Binding changes in a nanobody against a CheY-like protein

The target is a CheY-like chemotaxis protein from Hyphomicrobiales.

Target sequence: MTKDPRQRLKDRRILVIEDEYFLADDLKRVLSSEGAHVIGPTGDRAEAIKLIDRDGFEIAVIDINLHDELAYPLADELERKGIPFVFATGYSRDVIPDRFARVLRWEKPYELRGIVDGLVGLCERSMRGVRRPIAE

Starting nanobody, numbered sequentially like the target: EVQLQESGGGLVQAGGSLRLSCAASGRTFGIYAMGWFRQAPGKEREFVAEIIWRTGTTYYADSVKGRFTISRDNAKNTVYLQMNSLKPEDTAVYYCAAVIASDLDSLYWGQGTQVTVSS

Predicted starting complex, target first:
Amino acid sequence: MTKDPRQRLKDRRILVIEDEYFLADDLKRVLSSEGAHVIGPTGDRAEAIKLIDRDGFEIAVIDINLHDELAYPLADELERKGIPFVFATGYSRDVIPDRFARVLRWEKPYELRGIVDGLVGLCERSMRGVRRPIAE
Amino acid sequence: EVQLQESGGGLVQAGGSLRLSCAASGRTFGIYAMGWFRQAPGKEREFVAEIIWRTGTTYYADSVKGRFTISRDNAKNTVYLQMNSLKPEDTAVYYCAAVIASDLDSLYWGQGTQVTVSS
């Protein structure tokens, strides 16, 4: 038994980059109720950069639009560091750059449980469970 | 486009040791994990070992625990598999695999290297 329904993110360190105060607070509360240690939340780009540089987390949830600026440079830095991330954003009609086309994304309005379920799946991901290789 | 190049395969007697290497090239930024799978003739490809690139955390299949050790050299973008106490049932083509942080549902594969363990 490696999963507790009440603590599916136990001791997982999760960075939240979100500039809408109440949504950021709701994300922190729900993730913490699942046992996660939330880094941030922050909507400030400079603080987000510093948190990414400190490298004290396993996965990030980021909003593409932070104070009307695109957060793709933050996503690029996360990718450069090999840190997985998901988008939780209201940018449903924007073209996501091809380099992020396979990043999991939730469009606002979204259910917080959906994001939690997605993060649980990513935290439990290992090569054992990845689909079989593309035919040689 | 991560490209993976295995080396170090060969023929070895039971009880012997062999070290496999896999170097990543091309687009090597963003590697989340690297690891090894193996495939014996007529069998499905099976997981052997994995190392999480940033943390060095390792995972092993039960069949190789205590005998195989995965390690990494971040500066060379290379993962290693030290195989000790080899058994004939370890005979297989060994494939290096990598996962990229922005696409955790896809594996990048090497071409494979043959390991043959004789009695």
């Amino acid at each position: 038994m490696t999963k507790d329904p009440r603590q599916r993110l136990k001791d997982r360190r999760i960075l939240v980059i979100e500039d809408e105060y109440f949504l950021a607070d709701d994300l922190k509360r729900v993730l913490s109720s699942e046992g996660a240690h939330v880094i941030g939340p922050t909507g400030d780009r400079a603080e987000a950069i510093k948190l990414i540089d400190r490298d004290g987390f396993e996965i990030a949830v980021i909003d593409i639009n932070l104070h009307d600026e695109l957060a793709y440079p933050l996503a690029d830095e996360l990718e450069r560091k090999g840190i997985p991330f998901v988008f939780a954003t209201g940018y449903s009609r924007d073209v996501i750059p091809d380099r992020f086309a396979r990043v999991l994304r939730w469009e606002k309005p979204y259910e917080l449980r959906g994001i939690v379920d997605g993060l649980v799946g990513l935290c439990e991901r290992s090569m054992r469970g990845v689909r079989r290789p593309i035919a040689e | 486009e991560v490209q993976l190049q295995e080396s170090g395969g060969g023929l070895v007697q039971a009880g012997g040791s062999l070290r496999l290497s896999c170097a990543a090239s091309g687009r090597t930024f963003g590697i989340y994990a690297m690891g090894w799978f193996r495939q014996a003739p007529g069998k499905e490809r099976e997981f052997v070992a994995e190392i999480i690139w940033r943390t060095g955390t390792t995972y092993y299949a039960d069949s190789v625990k205590g005998r195989f050790t995965i390690s990494r050299d971040n500066a060379k973008n290379t993962v290693y598999l030290q195989m000790n106490s080899l058994k004939p049932e370890d005979t297989a083509v060994y494939y290096c695999a990598a996962v990229i942080a922005s696409d955790l549902d896809s594996l990048y594969w090497g071409q494979g290297t043959q390991v043959t363990v004789s009695s």

All structures and binding effects here are computed predictions, not experimental measurements.

The first mutant changes binder Phe29 to Leu and Ser102 to Asp. Both original residues touch target Glu79, the serine with a hydrogen bond. Would you agree that this makes a better binder? No, predicted binding is far worse, and no reliable pose emerges. Asp102 may repel Glu79, though neither change is tested alone.

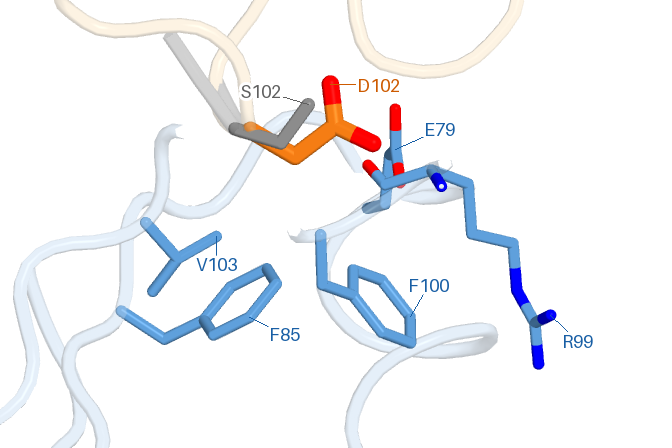
Ser102 to Asp is overlaid on the earlier pose, old side chain gray and new orange, with target residues including Glu79 and Phe85 in blue. Here and below, any dashes link polar atoms that lie close in one sampled model; the text counts only contacts that most of the models share.

Binder Gly30 forms a backbone hydrogen bond with target Glu79, and Leu107 rests against target Met127 and Val130. If we change Gly30 to Asp and Leu107 to Tyr, should binding improve? No, expect a steep decline. The binder cannot be placed confidently; perhaps aspartate repels Glu79 or tyrosine crowds the nonpolar patch.

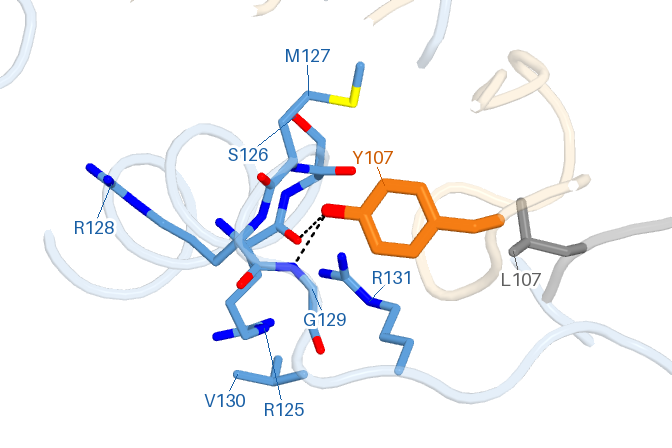
Leu107 to Tyr is shown with target Met127 and Val130.

Binder Phe29 lays its ring against target Glu79. Will changing only Phe29 to Ser weaken binding? No, it is predicted to bind better, and this becomes the current lead. Ser29 only grazes target Glu79 and Arg80. Binder Gly30 loses its backbone bond, while Ser102 gains one with target Val103. A small polar residue may suit this charged edge and let the loops resettle.

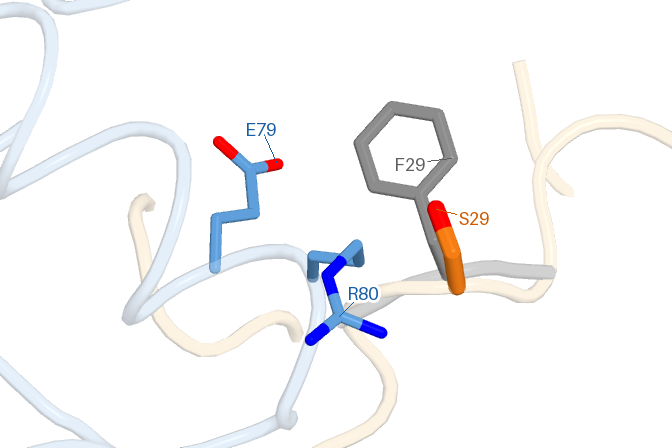
Phe29 to Ser is shown with target Glu79 and Arg80.

Binder Ala33 and Tyr59 lightly brush target Met127 and Ser126, respectively. In your view, is Ala33 to His with Tyr59 to Arg a gain or a loss? It is a predicted gain, and both join the current lead. His33 now presses against Met127 and Arg59 against Ser126. Closer contact with this target loop probably helps, but either change could be responsible.

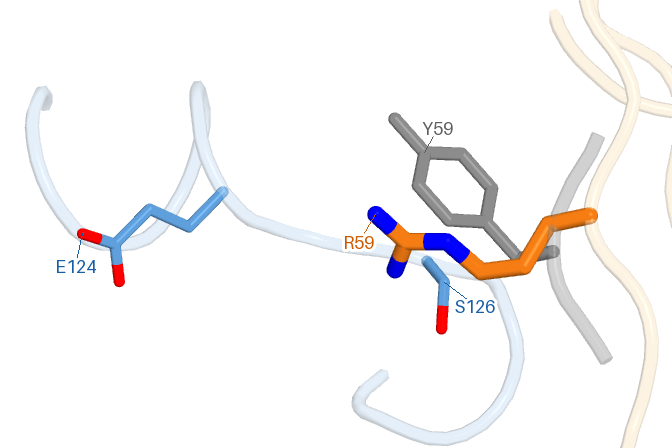
Tyr59 to Arg is shown with target Glu124 and Ser126.

Binder Tyr32 sits against target Pro84, while Ala98 hardly reaches target Met127. Tyr32 to Phe with Ala98 to Ile beats the current lead: agree or disagree? Disagree; computed binding is much worse. Both positions keep their contacts, which leaves the drop unexplained. The missing hydroxyl or the added bulk might disturb the binder's own loops.

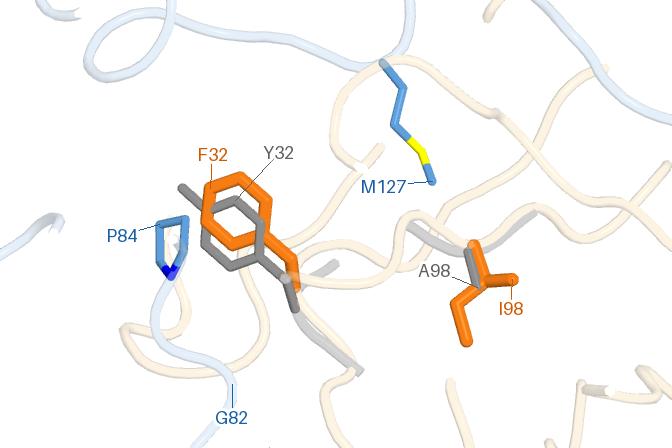
Tyr32 to Phe and Ala98 to Ile appear with target Pro84 and Met127.

Binder Arg27 and Gly30 skim target Glu79, Gly30 also grazes target Gly82, and Leu107 meets target Met127 and Val130. Should we expect improvement from Arg27 to Phe, Gly30 to Phe and Leu107 to Asn? No, expect a large decline, with no dependable pose. A ring may not fit in glycine's place, and polar asparagine seems a poor match for leucine's nonpolar partners.

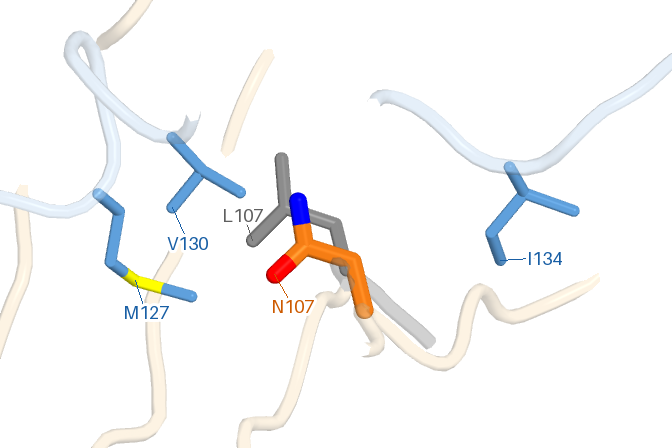
Leu107 to Asn is overlaid on the earlier pose beside target Met127 and Val130.

Binder Tyr32 contacts target Pro84, Arg59 contacts target Ser126, and Tyr108 brushes target Arg102 and Ile134. Is a mutant with Tyr32 to Phe, Arg59 to Met and Tyr108 to Phe going to bind worse? Yes, modelled binding falls. Phe32 and Met59 keep their partners, while Phe108 has no lasting contact. Phe32 has now appeared in two weaker mutants, which suggests, without proving, that the hydroxyl matters.

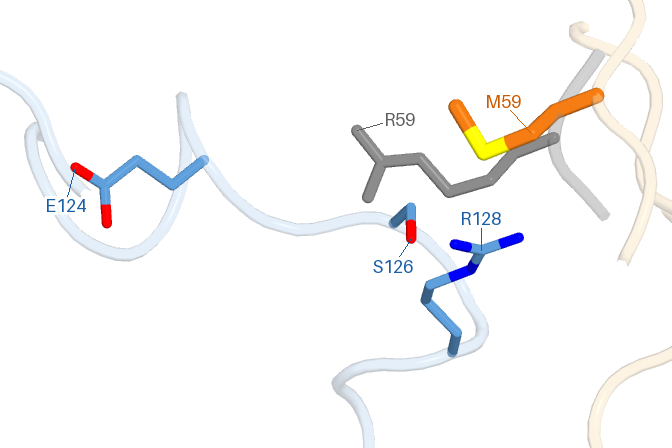
Arg59 to Met is shown with target Glu124, Ser126 and Arg128.

Binder Leu104 touches target Pro84 and Leu122, and its backbone bonds to target Arg125. Binder Gly30 and Leu107 sit as before. Would you call Gly30 to Leu, Leu104 to Ser and Leu107 to Ile a gain or a loss? The prediction is a heavy loss, without a trustworthy pose. Serine offers less nonpolar surface, and the other changes may spoil the fit.

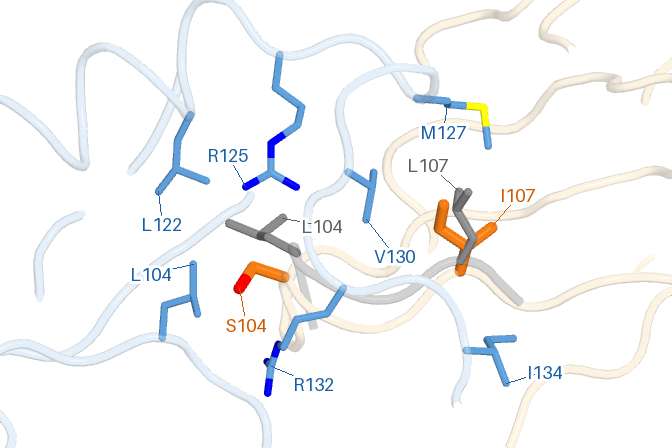
Leu104 to Ser and Leu107 to Ile are overlaid on the earlier pose near target Leu122, Arg125 and Met127.

Binder Ala101 touches target Gly82 and shares a backbone bond with target Phe85. Binder Asp105 forms a salt bridge with target Arg125 and also contacts target Leu104 and Arg132. Do you agree that Ala101 to Ile with Asp105 to Met improves binding? No, it is predicted to be far weaker, and the pose is uncertain. Methionine cannot replace the charge pair, and isoleucine may crowd a close backbone approach.

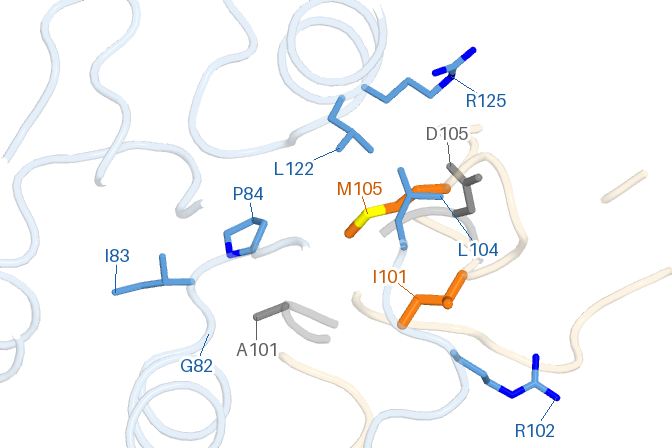
Asp105 to Met and Ala101 to Ile appear with target Gly82, Pro84 and Arg125.

Binder Val99 contacts target Met127, and Ile100 grazes target Glu79. Binder Ser102 touches target Phe85 and hydrogen-bonds to target Glu79 and Val103. If we introduce Val99 to Thr, Ile100 to Ser and Ser102 to Ile, should binding improve? Yes, improvement is expected, and all three enter the current lead. Thr99 stays on Met127, Ser100 has no stable partner, and Ile102 nestles against target Glu79, Phe85, Phe100 and Val103. Filling that largely nonpolar pocket is a plausible reason, though no change is isolated.

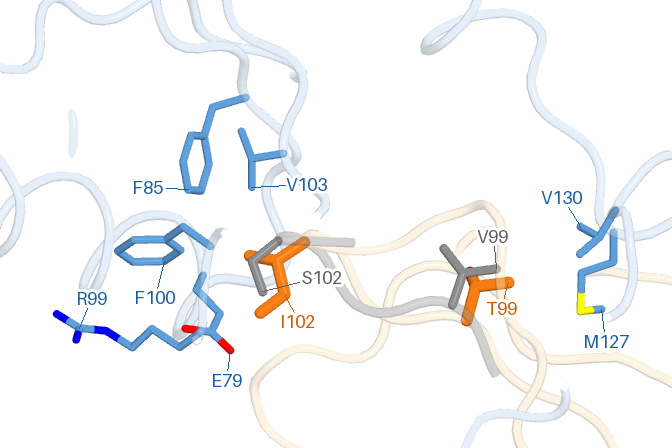
Ser102 to Ile and Val99 to Thr appear with target Phe85, Phe100, Val103 and Met127.

Binder Gly35 skims target Met127. Binder Glu50 and Arg59 both hydrogen-bond to target Ser126, and to the backbones of target Met127 and Glu124, respectively. Will Gly35 to Ala, Glu50 to Asp and Arg59 to Tyr weaken binding? Yes, sharply, by prediction. Ala35 and Asp50 touch Met127, but Tyr59 disengages and those hydrogen bonds disappear. The shorter acid may hold this loop less well.

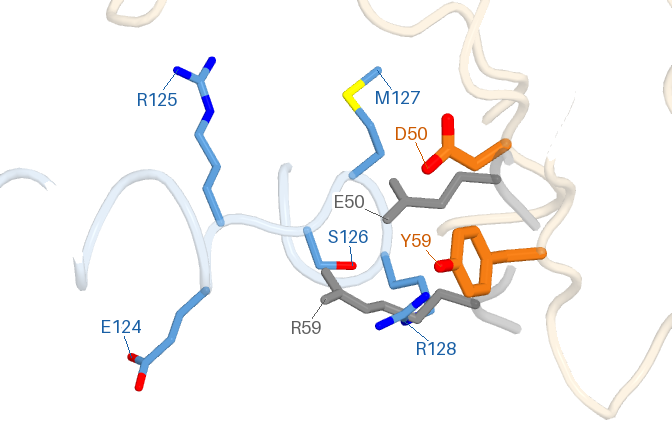
Glu50 to Asp and Arg59 to Tyr appear with target Glu124, Ser126 and Met127.

Binder His33 bonds to the backbone of target Arg125 and touches target Ser126 and Met127. Binder Arg54 pairs with target Asp55 and bonds to the backbones of target Phe57 and Lys81, while binder Asp105 pairs with Arg125. Do His33 to Ile, Arg54 to Asn and Asp105 to Glu bring a gain or a loss? A large loss is predicted. Ile33 keeps contact without the hydrogen bond, Asn54 bonds only to the backbone of target Gly82, and Glu105 scarcely meets the target. Losing both salt bridges is a likely cause.

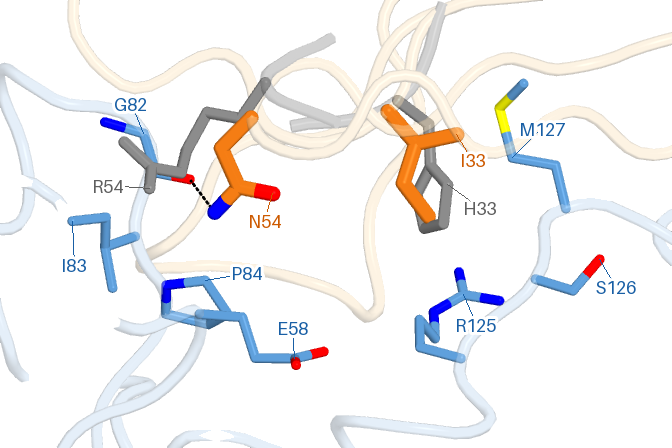
Arg54 to Asn and His33 to Ile appear with target Gly82, Arg125 and Met127.

Binder Gly30 brushes the target around Glu79, Glu50 bonds to target Ser126 and Met127, and Ser106 grazes target Arg102, Val130 and Pro133. Gly30 to Ala, Glu50 to Asp and Ser106 to Ala make a better binder: agree or disagree? Disagree; computed binding is worse. Yet Ala30 rests on Glu79, Asp50 keeps both hydrogen bonds, and Ala106 meets target Arg132 and Ile134. The contacts do not explain this decline.

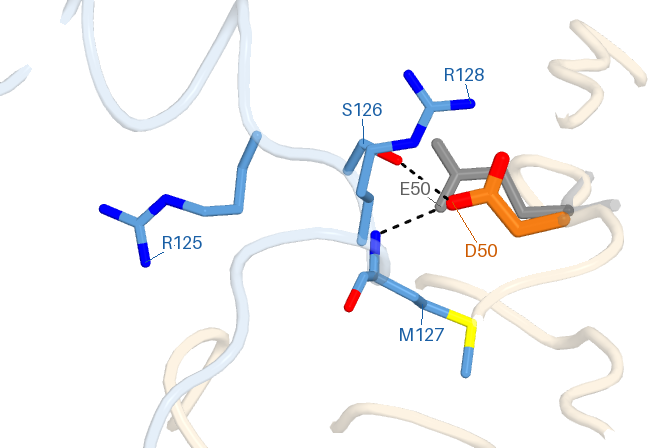
Glu50 to Asp is shown with target Ser126 and Met127.

Binder Ile31 lightly touches target Gly82, and Arg59 bonds to target Glu124 and Ser126. Should Ile31 to Val with Arg59 to His improve binding? No, expect no meaningful difference, so the current lead stays. Val31 still grazes Gly82, while His59 makes no persistent contact. Arginine's bonds here therefore seem dispensable.

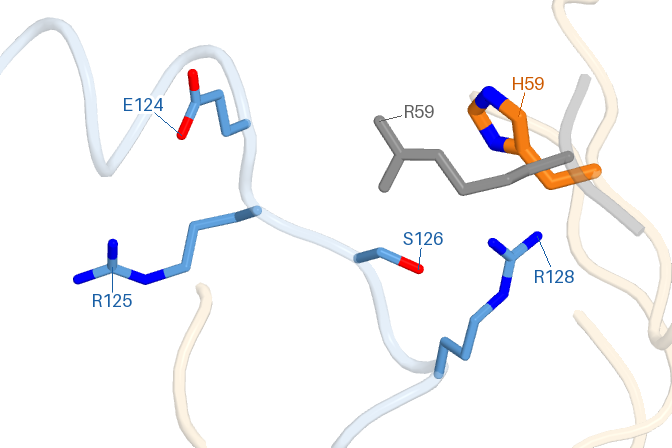
Arg59 to His is shown with target Glu124 and Ser126.

Binder His33 lies along target Arg125 through Met127, and Arg54 holds target Asp55 and nearby backbone. Is His33 to Ala with Arg54 to Gly going to bind worse? Yes, predicted binding declines. Ala33 only just reaches Met127, and Gly54 loses hold of the target. Either missing side chain could account for the loss.

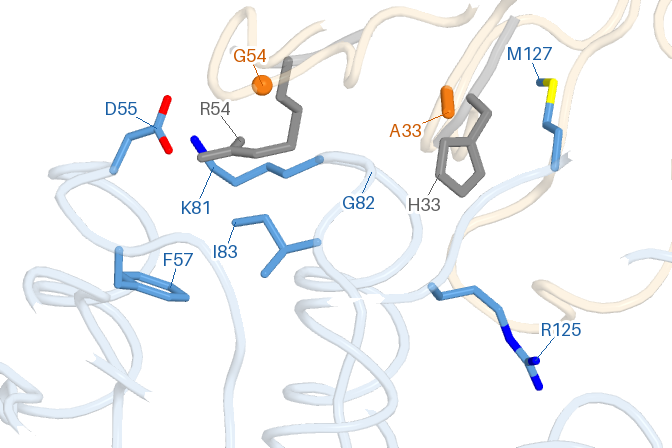
Arg54 to Gly and His33 to Ala appear with target Asp55, Phe57, Arg125 and Met127.

The best design carries Phe29 to Ser, Ala33 to His, Tyr59 to Arg, Val99 to Thr, Ile100 to Ser and Ser102 to Ile. It has a confidently modelled interface and is predicted to bind far better than the start.

Final sequence: EVQLQESGGGLVQAGGSLRLSCAASGRTSGIYHMGWFRQAPGKEREFVAEIIWRTGTTRYADSVKGRFTISRDNAKNTVYLQMNSLKPEDTAVYYCAATSAIDLDSLYWGQGTQVTVSS

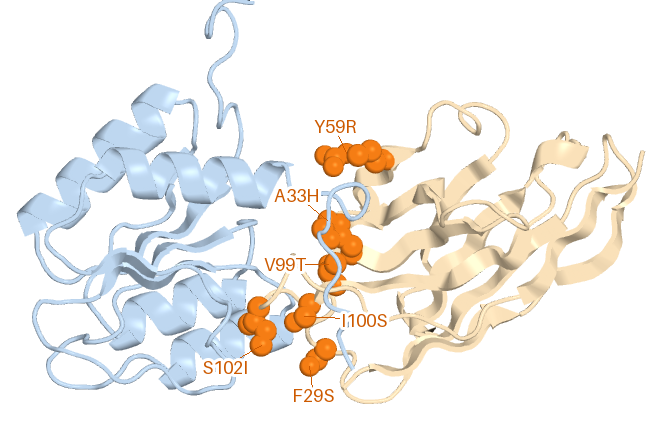
The final complex shows the target in pale blue, the binder in pale orange and the changed side chains as orange spheres.

The predictions favor a binder that surrounds target Met127, using nonpolar Phe37, Phe47 and Leu107 alongside Thr99, with His33 and Glu50 hydrogen-bonding to that loop. They favor complementary charges, with binder Arg54, Asp103 and Asp105 facing target Asp55, Arg102 and Arg125, respectively. Nonpolar Ile102 appears to suit the pocket at target Phe85 and Phe100, while binder Tyr32 and small Ala101 cover target Pro84. Small, polar Ser29 on the binder is the only gain tested alone, and positions 31 and 59 seem to allow some variation.

On the binder, the predictions argue against enlarging Gly30, shortening Glu50, removing the Tyr32 hydroxyl, or replacing Arg54, Asp105 or Leu107. Each of these cautions comes from mutants with several changes, so the blame on any one position remains an inference.